# Side-chain replacements in a minibinder against UPF0102 protein E7359_03390

The target is the UPF0102 protein E7359_03390 from Eubacteriales. Its site comprises one face of a helix, an adjacent strand and the surrounding loops.

Target sequence: MNNHVVGILGEKLAVKYLKKNGYKILENNYKNKIGEIDIICLDKISKETVFIEVKSRETLAYGLPSEAVDFKKQKKIRDVASLYLLINKKYDDKVRFDVLEIVDKKIYNHIKYAF

Starting 94-residue minibinder: DEEDEEEKEKLAKEVIAIAKKIYKDMKKDGVKKANLILAAPKGEFKKGKPKIVELNPAEQAEAIANILAHIFFEDEEEAEAQKKKIRAALKKLQ

Backbone model:
Amino acid sequence: MNNHVVGILGEKLAVKYLKKNGYKILENNYKNKIGEIDIICLDKISKETVFIEVKSRETLAYGLPSEAVDFKKQKKIRDVASLYLLINKKYDDKVRFDVLEIVDKKIYNHIKYAF
Amino acid sequence: DEEDEEEKEKLAKEVIAIAKKIYKDMKKDGVKKANLILAAPKGEFKKGKPKIVELNPAEQAEAIANILAHIFFEDEEEAEAQKKKIRAALKKLQ
Repeated sequence: MNNHVVGILGEKLAVKYLKKNGYKILENNYKNKIGEIDIICLDKISKETVFIEVKSRETLAYGLPSEAVDFKKQKKIRDVASLYLLINKKYDDKVRFDVLEIVDKKIYNHIKYAF
Repeated sequence: DEEDEEEKEKLAKEVIAIAKKIYKDMKKDGVKKANLILAAPKGEFKKGKPKIVELNPAEQAEAIANILAHIFFEDEEEAEAQKKKIRAALKKLQ
């Protein structure tokens, strides 16, 4: 299965996982003038607006989640999120940036406050 | 070159329009608090929960100008110049 198909399936699995685990999906594949965020959701328990980066792979990774979201990508995600919050009048939201790892079509790890 | 300069001017006008809309909405809605992620420049955000702070209208205008200038203009000197232009535009709405 090529990386493009794995990414699409991973994002669908992430949405399903989040809904089941007490999150409300606000945006799926969000885009604005400066970039994209995979998923934006509300953690109904913590009341945080959560920006999710989904990482999919076919095999179990050993030691390498850091390569998946480099510093340049982190900054891009933060910038896109800042514009989203301003445009949607979410000026005082509590926010969080998470990574959701999917390996072999299964949720492997949900790293909260990943960056 | 002249095409790059025209595109930068068009972007600057669009950014000012966005800034004005945000500021007017905040003023209309009586917004008094903002998340520090919206005010944090590059390299200052740290893991953890950002602090929510009270901002008066002048501080709101400064935050909007700072955020939008640094998001849309990656060159630091250009971003600071655009921040001043955005701030001036928002001051006229007081």

The target helix presents R78, D79, S82, L83, L85 and L86, with K33 and I34 alongside. A loop bearing K89, Y91 and D92 leads into the strand containing D93, K94, V95 and F97. All structures and binding effects described here are computed, not measured. Each mutant is compared with its parent, the best design up to that point.

## V31W

V31W ranks about level with the parent and is not kept. In a binder loop, valine rests against target Y91, whereas tryptophan finds no stable partner. The binder's D29 salt bridge to target K89 and its I52 contact with target D92 also disappear. The contacts do not explain why these losses cost so little.

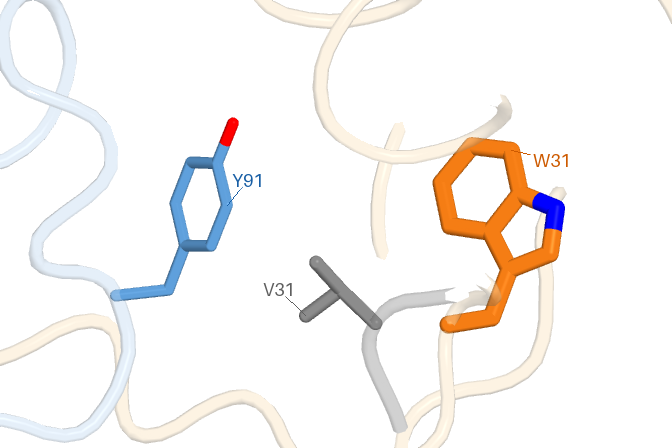
V31W beside target Y91, with the old side chain gray, the new one orange and the target blue. Only one of the repeated predictions is pictured each time, with dashes for its possible hydrogen bonds; the text follows the consensus of the predictions, so the two can differ.

## A34R

A34R, in the binder's first strand, is predicted to be tolerated. Alanine grazes target Y91 and D92, and the much longer arginine only grazes L86 and Y91. Its charge gains no salt bridge, and A34 stays.

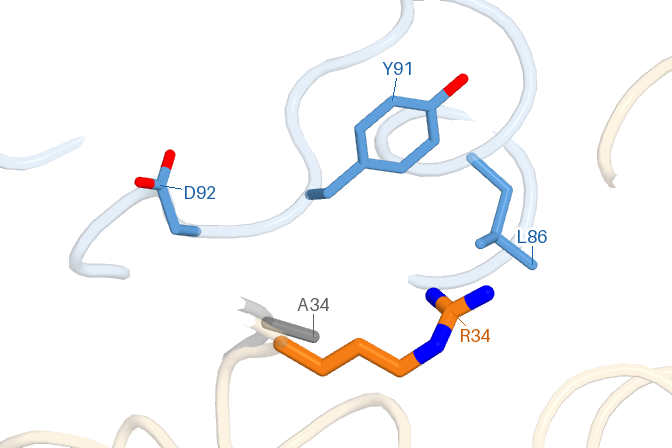
A34R with target L86, Y91 and D92.

## K47T

The loop replacement K47T leaves the ranking essentially unchanged. A glancing contact with target Y113 gives way to one with F115, and binder I37 loses its packing against target V95. Neither side chain appears to contribute much here, and lysine is retained.

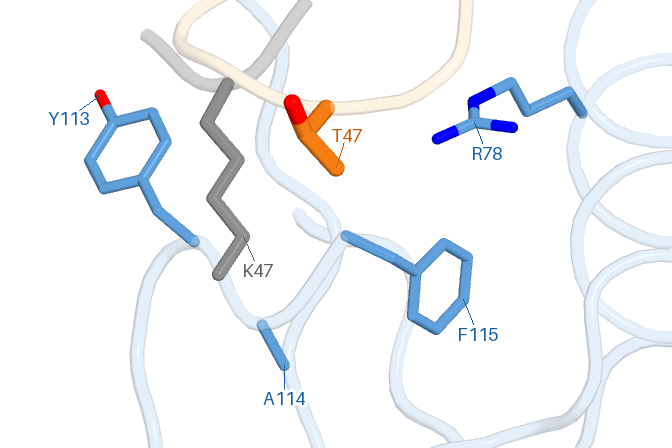
K47T with target R78, Y113, A114 and F115.

## D29E

Predicted binding holds steady with D29E, in the binder's first helix. Both acids form a salt bridge with target K89, suggesting that the flexible lysine accommodates the extra methylene group. The parent keeps D29.

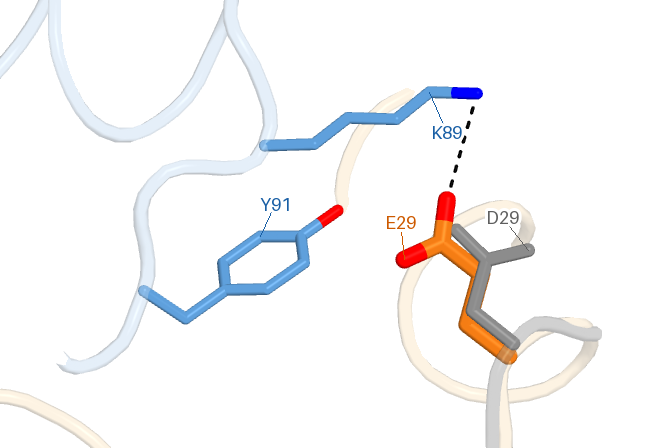
D29E with target K89 and Y91.

## I52E

I52E ranks alongside the parent and is set aside. On the binder's second strand, isoleucine lies against target D92, and glutamate brings a like charge close to that aspartate. The expected repulsion does not register, perhaps because solvent screens it.

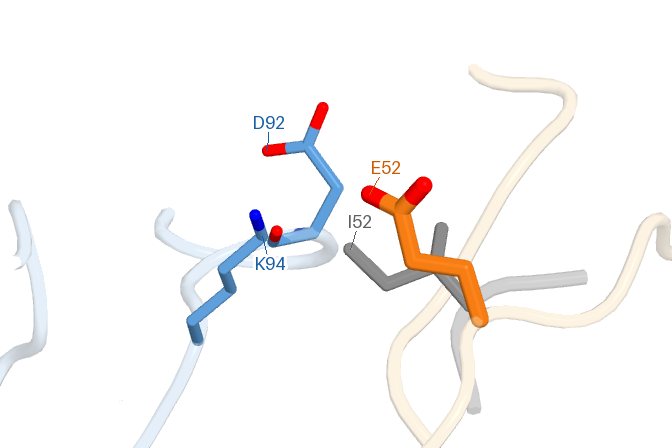
I52E with target D92 and K94.

## A34S

A34S is predicted to be neutral, so alanine remains. Serine makes the same marginal contacts with target Y91 and D92, and its hydroxyl adds no hydrogen bond to them. Together with A34R, this suggests a strand position fairly indifferent to size and polarity.

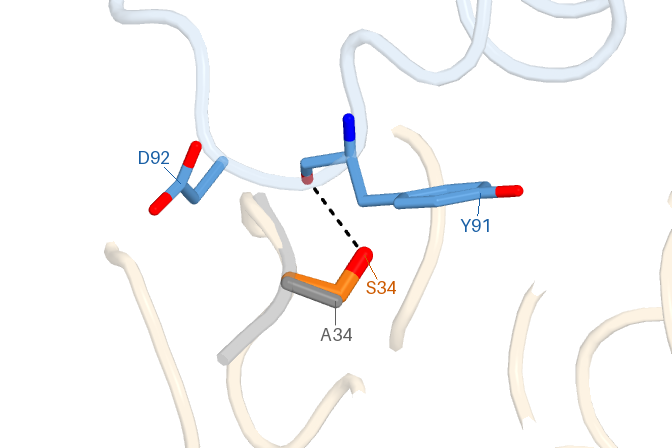
A34S with target Y91 and D92.

## I67L

I67L, in the binder's second helix, is predicted to boost binding and becomes the parent. Isoleucine only brushes target S82 and L86, while leucine packs against both, although binder I37 slips off target V95. The two side chains are equal in size, so shape is the likely cause: branching farther from the backbone may suit the face of the target helix. Leucine also generally favors helices more than isoleucine does.

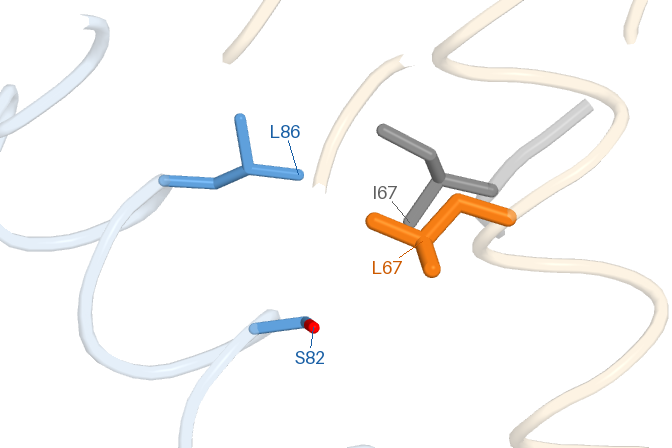
I67L with target S82 and L86.

## L11Y

With L11Y, the ranking hardly moves. Leucine in the binder's first helix has no persistent target contact, and tyrosine just reaches target I34. The position seems too peripheral for the ring to bury much surface, and the replacement is dropped.

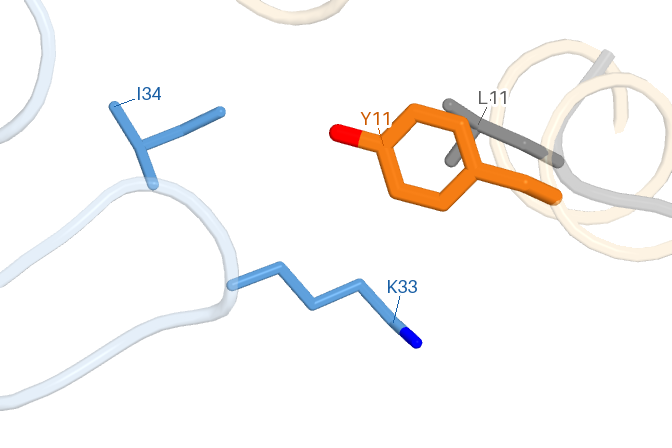
L11Y with target K33 and I34.

## K49I

K49I is predicted to be tolerated but is not carried forward. The binder's loop lysine lies against target Y113, which the shorter isoleucine only skims. This packing therefore appears to matter little.

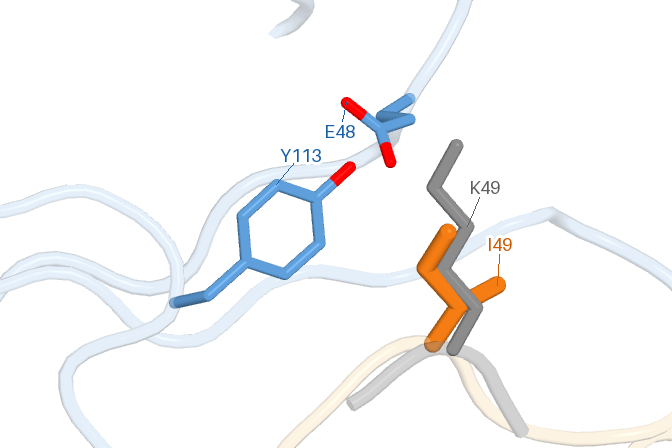
K49I with target E48 and Y113.

## L38E

L38E ranks about the same as the parent, which stands. From a binder loop, leucine contacts target S82, L86 and Y91, whereas glutamate holds no lasting contact, as might be expected of a charge facing a largely nonpolar patch. Meanwhile, binder I22 gains packing against target I87, and binder D29 hydrogen bonds to target Y91. These gains may offset the loss.

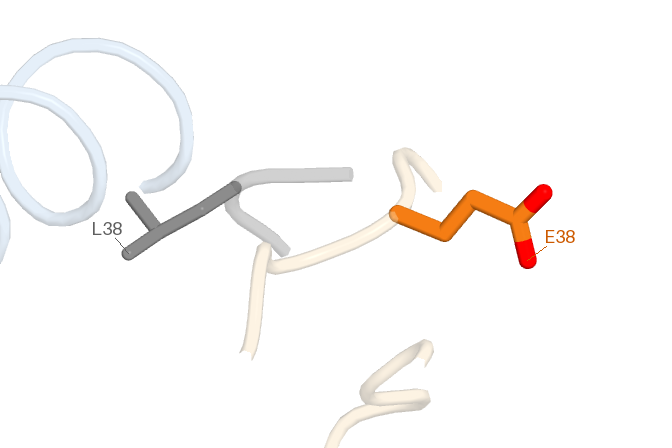
L38E, with the old binder superimposed on the new pose and no target residue near enough to draw.

## I22A

The first-helix replacement I22A ranks better and joins I67L in the parent. Despite its size, alanine preserves the contact with target L86. In the binder's second helix, L68 now meets target L86 and I71 meets target L83. A plausible reading is that removing bulk lets the second helix settle more closely onto these hydrophobic residues.

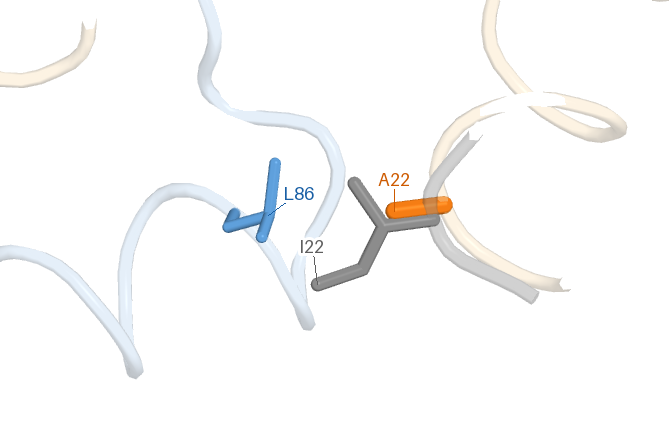
I22A with target L86.

## G48L

G48L ranks far worse and is rejected. The binder's loop glycine lightly touches target V95 and Y113. The mutant yields no reliable bound arrangement, so its contacts cannot explain the result. The loop may need a backbone conformation accessible mainly to glycine, or may lack room for leucine.

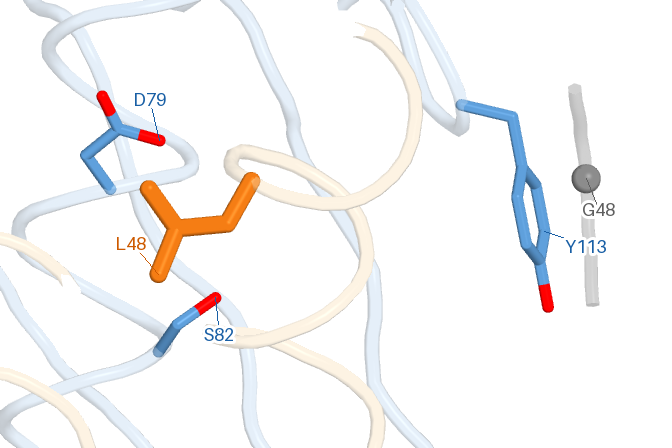
G48L superimposed on the parent's pose, with target D79, S82 and Y113.

## I18L

No appreciable change in binding is predicted for I18L, and I18 stays. Either isomer in the binder's first helix makes only slight contact with target L83. Binder D25 gains a salt bridge to target K89 without evident benefit. Unlike the same exchange at position 67, this one adds no packing.

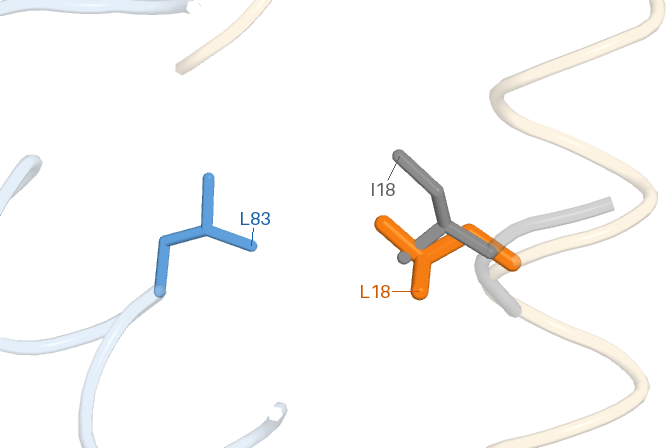
I18L with target L83.

## F72D

F72D is predicted to be severely damaging and is discarded. In the binder's second helix, phenylalanine packs against target K33, I34 and L83, while aspartate makes no steady contact, even with the oppositely charged lysine. The pose shifts, binder L68 loses target L86, and binder I71 loses target D79 and L83. The ring probably anchors this helix on a nonpolar surface poorly suited to a short, charged side chain.

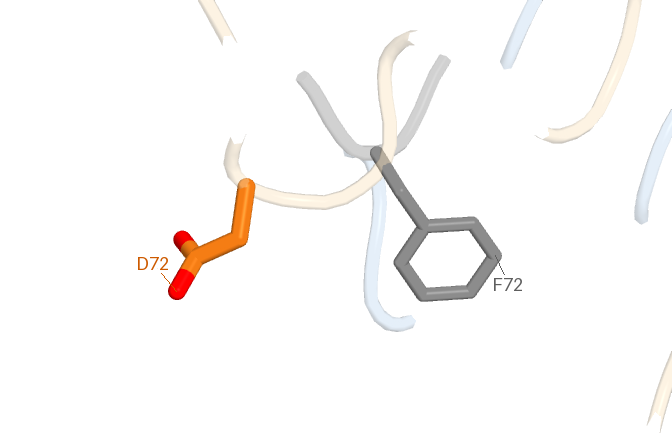
F72D, with the old binder superimposed on the new pose and no target residue near enough to draw.

## P50S

P50S is predicted to be advantageous and is carried forward with I22A/I67L. Proline in this binder loop rests on target V95. Serine instead packs against target K94 and hydrogen bonds to the V95 backbone. The gain may come from its small hydroxyl satisfying an exposed polar group on the target strand, which proline's side chain cannot do.

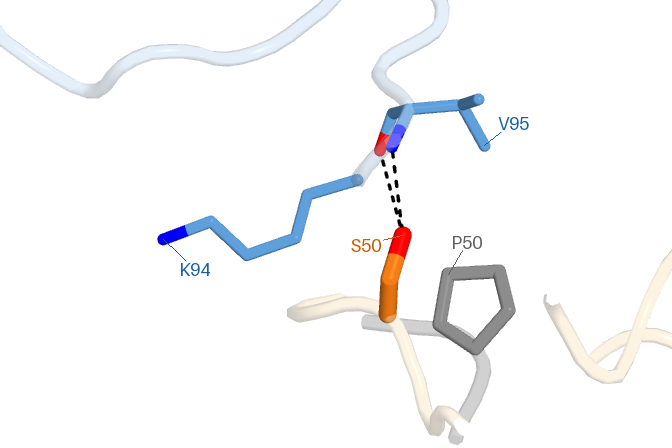
P50S with target K94 and V95.

## F72V

F72V is predicted to diminish binding, so phenylalanine is retained. Valine keeps the contact with target I34 but gives up K33 and L83. Taken with F72D, this suggests that hydrophobicity alone is insufficient and that the side chain must also be large enough to span the patch.

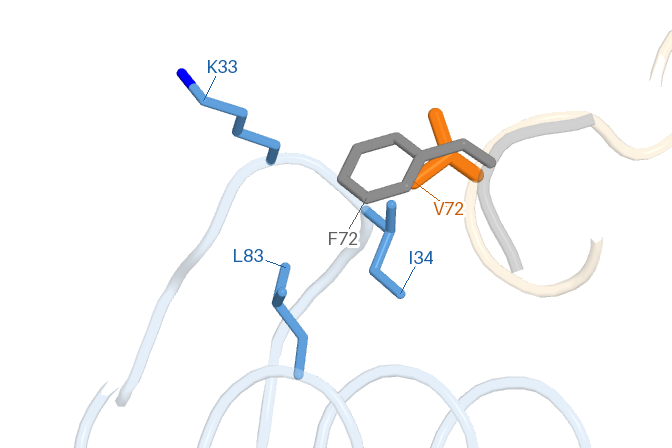
F72V with target K33, I34 and L83.

## I22A/P50S/I67L

The best design overall is I22A/P50S/I67L. It ranks far better than the starting design, and its interface is predicted with confidence.

Final sequence: DEEDEEEKEKLAKEVIAIAKKAYKDMKKDGVKKANLILAAPKGEFKKGKSKIVELNPAEQAEAIANLLAHIFFEDEEEAEAQKKKIRAALKKLQ

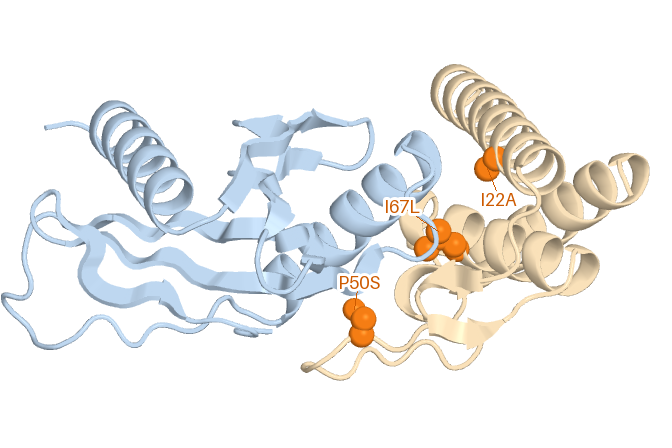
The final complex, with the target pale blue, the binder pale orange and the I22A/P50S/I67L side chains as orange spheres.

## What the target wants from a binder

The predictions favor closely fitted hydrophobic packing over target I34, S82, L83 and L86, supplied largely by binder L67, L68, I71 and F72. Among the residues compared, the large phenylalanine ring is preferred at 72, leucine at 67 and the small alanine at nearby 22. Along the target strand, the predictions favor a small hydrogen-bonding side chain at binder position 50, with glycine kept at 48.

Around these positions, binder N35 hydrogen bonds to the backbone of target Y91 and D93. Binder M26, V31, A34 and L38 surround target Y91, and binder I37 and F45 cover target F97. Acidic binder residues E14 and D29 pair with target K33 and K89, respectively. Several of these binder residues are untested, and a modelled contact need not be essential: the replacements tried at 29, 31, 34, 38, 47, 49 and 52 are neutral, as are those at the peripheral positions 11 and 18.

The predictions argue against a smaller or negatively charged side chain at binder position 72, a bulky one at 48 and excess volume at 22.